The target was a PqqD family protein from Sphingomonadaceae.

Target sequence: MAISSSSIVVPGRDVVSCDLDGDAVLLDLDRSRYFKLNRVGAHIWTELGNRATVGDLRRSVMESFDVDPDRCVRDIDNLLSALSASGLIKIDDVPAA

Starting minibinder sequence: SFMSKAERMVAPLRSELRKAGLEEEAEAALAKILEDLKAEEAEEAANGKSNGSLYTEFDLSGVNQ

Every structure and every change in binding described here came from computation, and none was measured at the bench.

## Trial 1: Position 22

We began with Leu22 to Thr, in the binder's second helix, and this variant was predicted to bind more strongly than the starting design. The leucine had rested against the target's Leu29, whereas threonine made no lasting contact. Elsewhere, binder Leu13 reached target Leu27 and binder Leu37 reached target Leu20, while two salt bridges disappeared. These mixed changes offered no clear explanation. The variant became the template, our name for the best design so far.

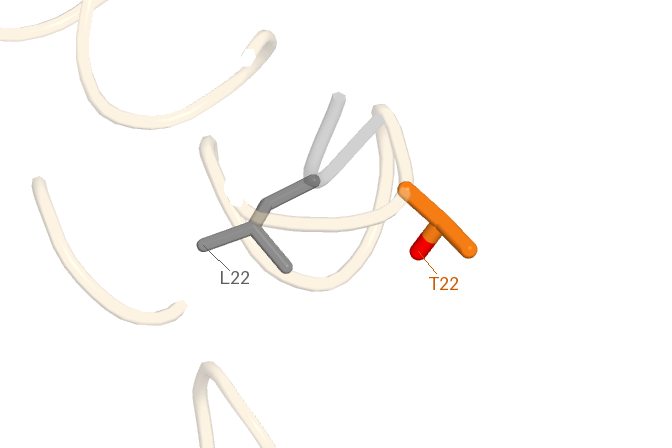
Binder Leu22 to Thr, with the old binder overlaid on the new pose and no target residue near enough to draw; close-ups show old side chains in gray, new ones in orange and target residues in blue. Throughout, dashed lines are the polar contacts of just the one model drawn; the text counts only contacts that most of the models share.

## Trial 2: Positions 17 and 58

Upon substituting Leu17 to Ala and Phe58 to Tyr, the complex was predicted to form less readily. In the binder's first helix, Leu17 had touched the target's Leu27 and Leu29, but alanine met only target Val16. On the binder's strand, Tyr58 kept phenylalanine's backbone hydrogen bond and packing with target Tyr34. Lost hydrophobic contact at position 17 seemed the likelier cause, though the pair was not separated. Neither substitution was kept.

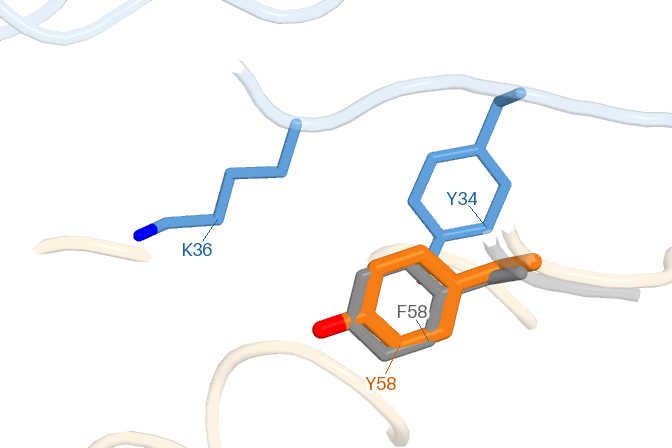
Binder Phe58 to Tyr, with target Tyr34 and Lys36.

## Trial 3: Positions 10 and 40

With Val10 to Pro and Glu40 to Ile together, the modelled complex weakened. Binder Val10 had only grazed the target's Cys18 and Leu20, and Glu40, in the second helix, had formed a salt bridge with target Lys36. Neither replacement held a contact. Proline lacks the backbone hydrogen that a helix needs, so it may have strained the first helix, but the lost bridge could also have mattered. The template stood.

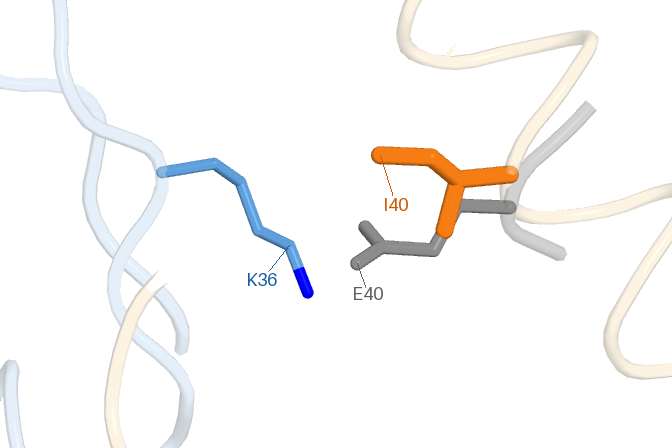
Binder Glu40 to Ile, with target Lys36.

## Trial 4: Positions 12 and 58

Pro12 to Leu, combined with Phe58 to Tyr, rendered the binder more potent in the prediction. The template's Pro12 had no persistent contact, while leucine reached from the first helix to the target's Cys18 and Leu20. Salt bridges also returned, from binder Lys5 to target Asp23 and from binder Arg8 to target Asp21. Tyr58 again engaged target Tyr34 as phenylalanine had. Leucine plausibly supplied both hydrophobic surface and a more regular helix, although it was not tested alone. Both substitutions entered the template.

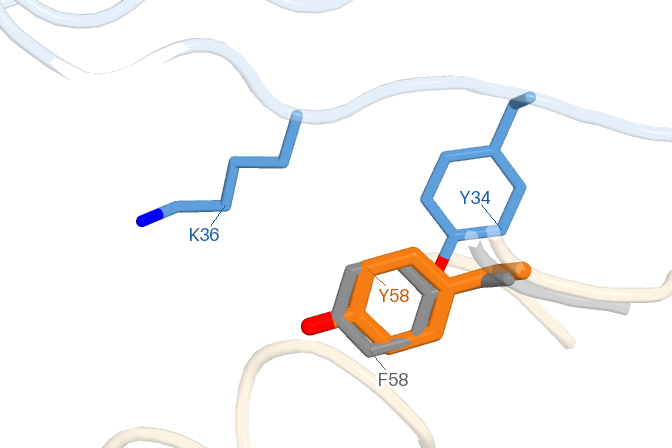
Binder Phe58 to Tyr, shown beside the target's Tyr34 and Lys36.

## Trial 5: Positions 33 and 56

Ile33 to Thr and Thr56 to Ile were jointly predicted to reduce affinity sharply. Position 33, in the binder's second helix, still touched target Tyr34, and position 56, on its strand, kept the backbone hydrogen bond with target Lys36. Farther away, binder Arg8 lost its hold on target Leu20 and Asp21. A smaller, more polar threonine may have covered the tyrosine ring less well, but the local contacts did not explain so large a drop. We kept the template.

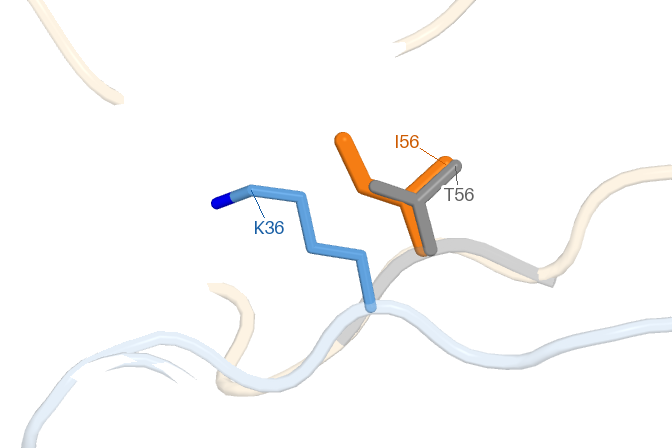
Binder Thr56 to Ile, with target Lys36.

## Trial 6: Positions 9 and 60

The variant carrying Met9 to Glu and Leu60 to Lys was expected to bind far more weakly than the template. Binder Met9 had spread across the target's Cys18, Leu20, Asp23 and Val25. Glutamate retained only Leu20, adding a salt bridge to target Lys36. In the loop after the binder's strand, Leu60 had lain along target Ser32, Arg33 and Tyr34, with a backbone hydrogen bond to Ser32. Lysine merely touched that serine. One new bridge apparently could not repay the loss of two well-seated hydrophobic side chains, and the pair was dropped.

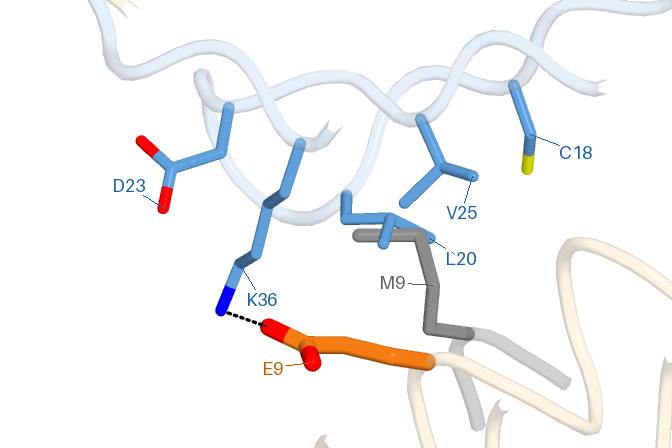
Binder Met9 to Glu, with target Cys18, Leu20, Asp23, Val25 and Lys36.

## Trial 7: Positions 54 and 59

Upon Leu54 to Arg and Asp59 to Lys, the modelled complex formed much less readily. Just before the binder's strand, Leu54 had nestled among the target's Val40, Asp75, Ile76 and Leu79, its backbone hydrogen-bonded to target Asn38. Now the pose shifted, leaving arginine brushing target Arg31, Ser32 and Arg33. Binder Lys59 lost the faint contact that aspartate had made with the last two. Burying a charge in a largely hydrophobic pocket is costly, which made Arg54 the main suspect. Neither substitution went forward.

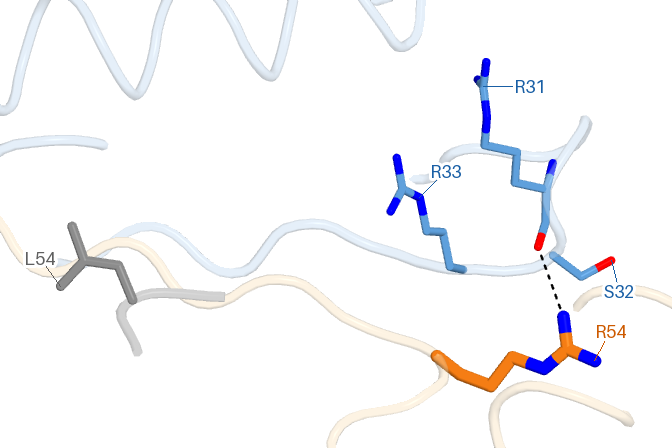
Binder Leu54 to Arg, with the old binder overlaid on the new pose and target Arg31, Ser32 and Arg33 drawn.

## Trial 8: Position 16

Owing to Glu16 to Asp alone, the predicted complex weakened greatly. The glutamate, in the binder's first helix, had skimmed the target's Val16 and Ser17. Aspartate settled against Val16, and nothing else changed appreciably, so contacts did not account for the result. Aspartate has the same charge but suits helices less well, which may have been the difficulty. Glu16 stayed.

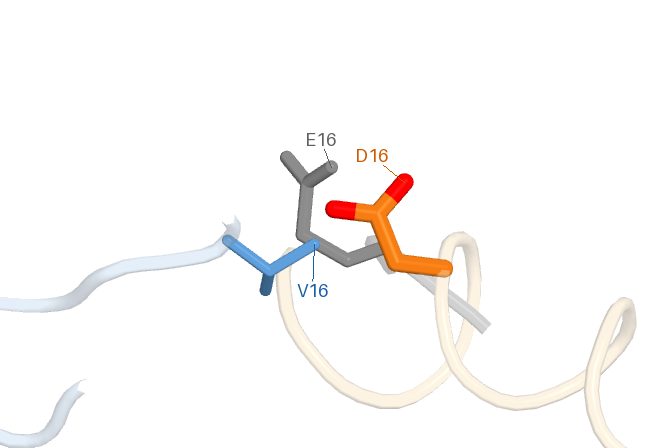
Binder Glu16 to Asp beside target Val16, with the old binder overlaid on the new pose.

## Trial 9: Positions 8 and 56

Arg8 to Glu, together with Thr56 to Asn, left the binder much less potent in the model. From the first helix, Arg8 had leaned on target Leu20 and paired with target Asp21, and glutamate did neither. Binder Asn56 preserved the backbone hydrogen bond with target Lys36. Either the charge reversal or asparagine's poorer fit to a strand could have contributed, and the template was unchanged.

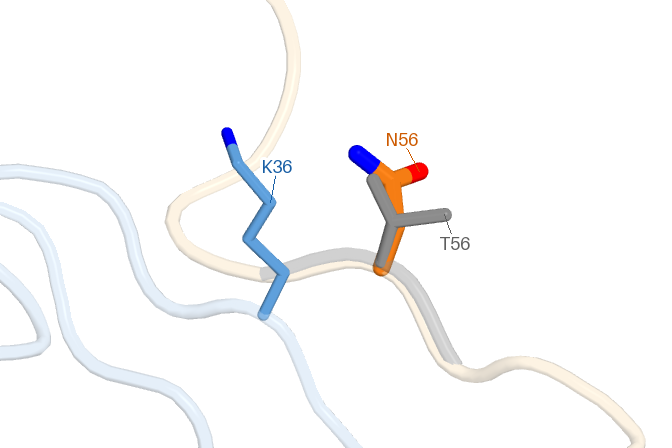
Binder Thr56 to Asn, with target Lys36.

## Trial 10: Position 8

Arg8 to Glu by itself was predicted to lower affinity steeply. Again the contacts with target Leu20 and Asp21 vanished, as did the bridge from binder Lys5 to target Asp23 and the contact between binder Leu12 and target Leu20. This substitution was therefore sufficient for a large loss without Asn56. Presumably the target's two aspartates welcomed a positive charge and repelled a negative one. Arg8 was retained.

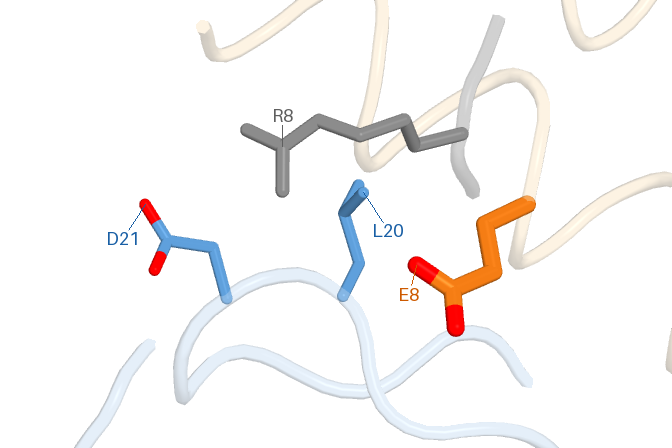
Binder Arg8 to Glu, with target Leu20 and Asp21.

## Trial 11: Positions 20 and 57

The variant with Ala20 to Leu and Glu57 to Trp showed stronger predicted binding than the template. In the binder's first helix, Ala20 had made no regular contact, but leucine reached target Asp14. On the binder's strand, tryptophan gave up glutamate's salt bridge with target Arg33 while still lying against Arg33 and Phe35. A broad aromatic ring can suit both arginine and phenylalanine, so added surface may have outweighed the bridge. The credit could not be divided, and both joined the template.

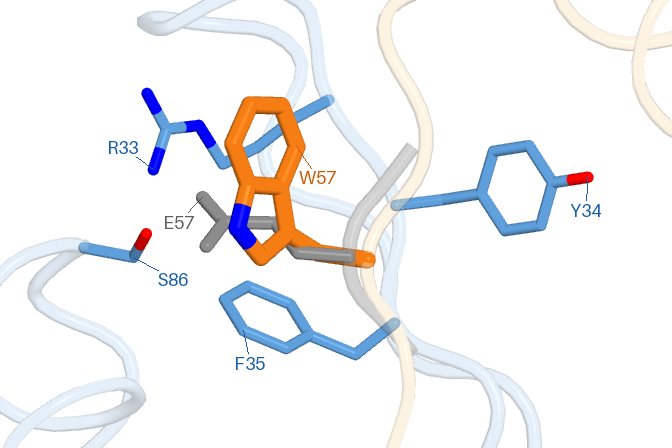
Binder Glu57 to Trp, with target Arg33, Tyr34, Phe35 and Ser86.

## Trial 12: Position 40

Upon Glu40 to Ile, this time alone, the complex was computed to form far less readily. Isoleucine still touched target Lys36 but could not form a salt bridge. The binder's first helix also loosened, with Lys5 and Met9 losing target Asp23 and Arg8 losing target Leu20. In this sequence, the cost may have come from those distant losses as well as from the missing bridge. The substitution was set aside.

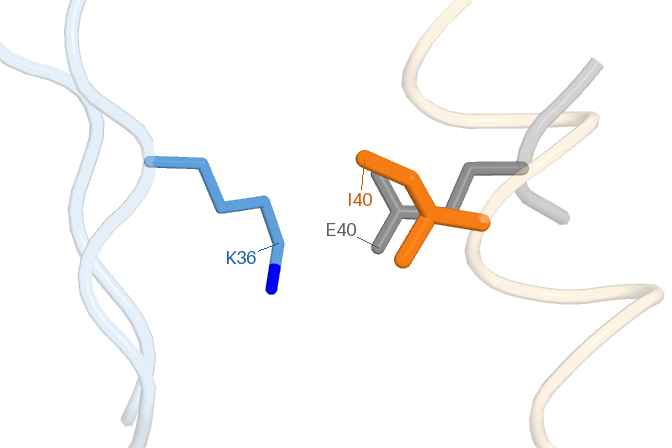
Binder Glu40 to Ile, next to the target's Lys36.

## Trial 13: Position 37

With Leu37 to Met, the modelled complex weakened considerably. This side chain in the binder's second helix moved from target Lys36 to target Val25. Meanwhile, binder Met9 lost target Asp23 and Ala24, and binder Leu20 lost target Asp14. Both side chains are hydrophobic, so shape probably mattered: branched leucine may have supported the helices better than flexible methionine. Leu37 remained.

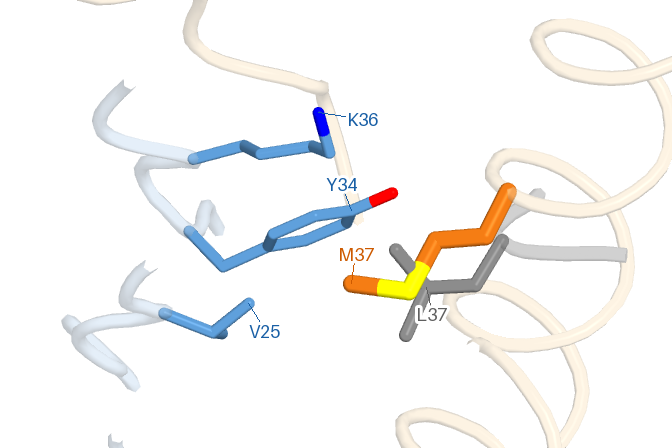
Binder Leu37 to Met, with target Val25, Tyr34 and Lys36.

## Trial 14: Positions 27 and 40

Glu27 to Ser, paired with Glu40 to Ile, made the binder more potent than the template in the prediction. Position 27, in the second helix, had no stable target contact before or after. Ile40 again touched target Lys36 without a salt bridge, but now the first helix kept its contacts with target Asp23, and binder Leu12 regained target Leu20.

Since Ile40 alone had fared much worse on the same template, Ser27 made the difference in this pairing. It presumably acted indirectly, perhaps through the binder's charge or helix arrangement, and the contacts did not reveal how. Both substitutions were carried forward.

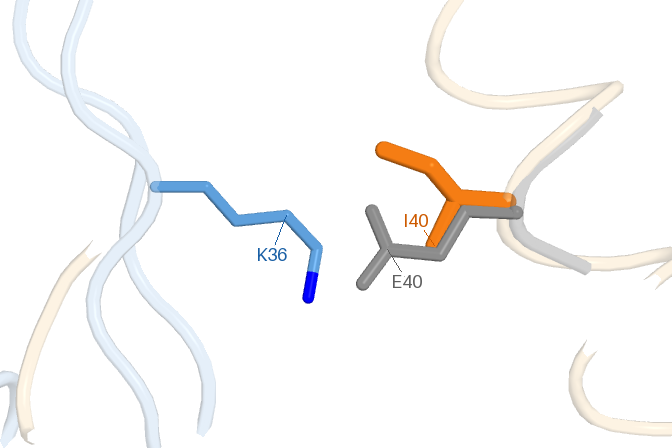
Binder Glu40 to Ile, drawn with target Lys36.

## Trial 15: Positions 8 and 60

Arg8 to Met with Leu60 to Asp was predicted to cut affinity severely. Binder Met8 still touched target Leu20 but had no charge to offer target Asp21. Binder Asp60 only grazed target Ser32, forfeiting the backbone hydrogen bond and the contacts with target Arg33 and Tyr34. Both charges had now failed to reproduce leucine's contacts at position 60, suggesting a preference for hydrophobic bulk, although each came with another substitution. The template stood.

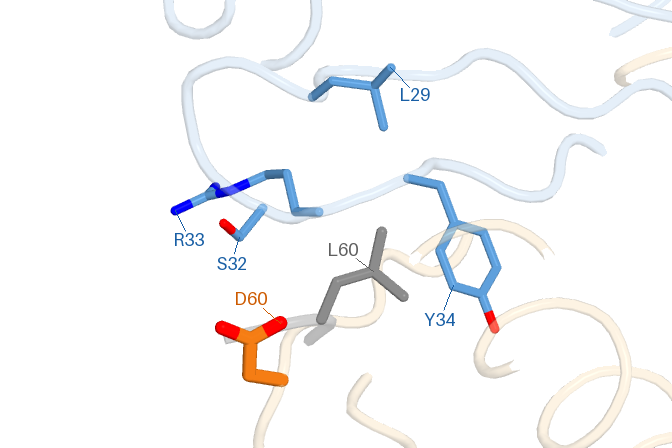
Binder Leu60 to Asp, with target Leu29, Ser32, Arg33 and Tyr34.

## Trial 16: Positions 36 and 54

The variant bearing Asp36 to Phe and Leu54 to Asn was expected to bind much more weakly. The model could not place it reliably, so its new contacts could not be read. In the template, binder Asp36 had hydrogen-bonded to target Tyr34, which a phenylalanine side chain cannot do. Binder Leu54 had occupied the pocket at target Val40, Ile76 and Leu79, an unlikely home for polar asparagine. Either substitution could have been responsible, and both were discarded.

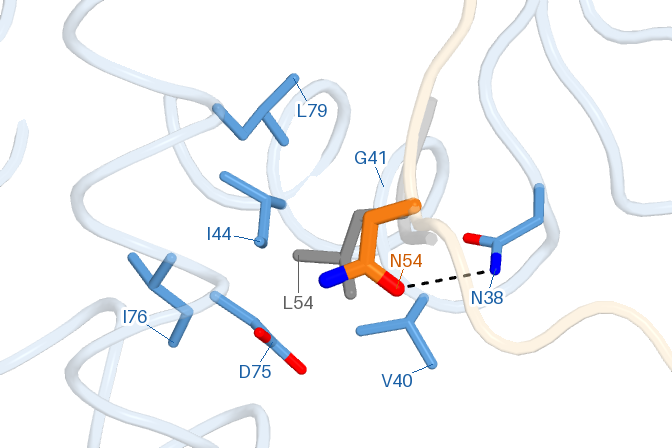
Binder Leu54 to Asn, with target Asn38, Val40, Gly41, Ile44, Asp75, Ile76 and Leu79.

## Trial 17: Position 29

Upon Ala29 to Gln, the complex was predicted to form about as readily as the template's. Alanine, in the binder's second helix, had only just reached the target's Leu29, and the longer glutamine rested against it. This added contact apparently counted for little, and Ala29 was kept.

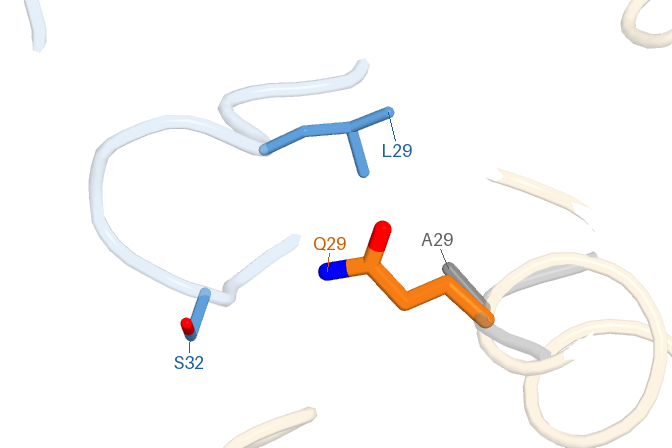
Binder Ala29 to Gln, with target Leu29 and Ser32.

## What the predictions favored

The best design came from trial 14. It carried Pro12 to Leu, Ala20 to Leu, Leu22 to Thr, Glu27 to Ser, Glu40 to Ile, Glu57 to Trp and Phe58 to Tyr. Its interface was modelled with confidence, and its predicted binding far exceeded that of the starting design.

Final sequence: SFMSKAERMVALLRSELRKLGTEEEASAALAKILEDLKAIEAEEAANGKSNGSLYTWYDLSGVNQ

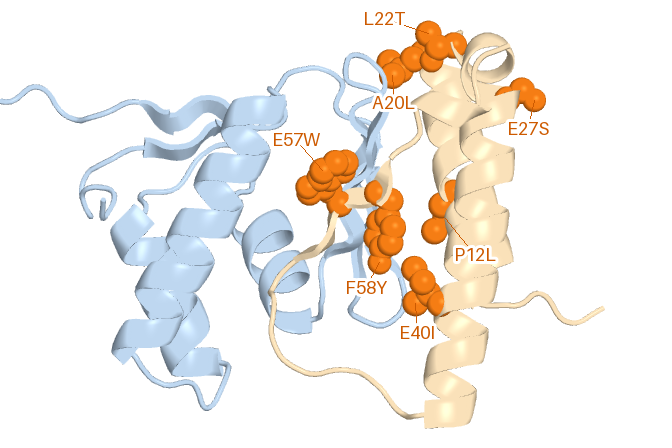
The whole final complex, with the target in pale blue, the binder in pale orange and side chains that differ from the start as orange spheres.

Along the binder's first helix, the predictions favored positive Lys5 and Arg8 facing the target's Asp23 and Asp21. Next came hydrophobic Met9, Leu12 and Leu13, covering the target's Cys18, Leu20, Val25 and Leu27. From the second helix, the preferred design presented hydrophobic Ile33 and hydrogen-bonding Asp36 to target Tyr34, and Leu37 to target Val25 and Lys36.

The binder's strand and flanking loops made backbone hydrogen bonds to target Ser32, Tyr34, Lys36 and Asn38. Here the predictions favored leucine at binder position 54, in the pocket of target Val40, Ile76 and Leu79, and another at position 60. Between them, aromatic Tyr55 and Trp57 met target Phe35, and Tyr58 met target Tyr34.

The clearest binder substitutions to avoid were glutamate at position 8, aspartate at 16, methionine at 37, and isoleucine at 40 without Ser27. Paired substitutions also argued, less directly, against polar or charged side chains at positions 9, 54 and 60. Overall, the predictions favored a binder that paired its backbone with the target's strand, covered the hydrophobic patches on either side and offered positive charge to the acidic turn.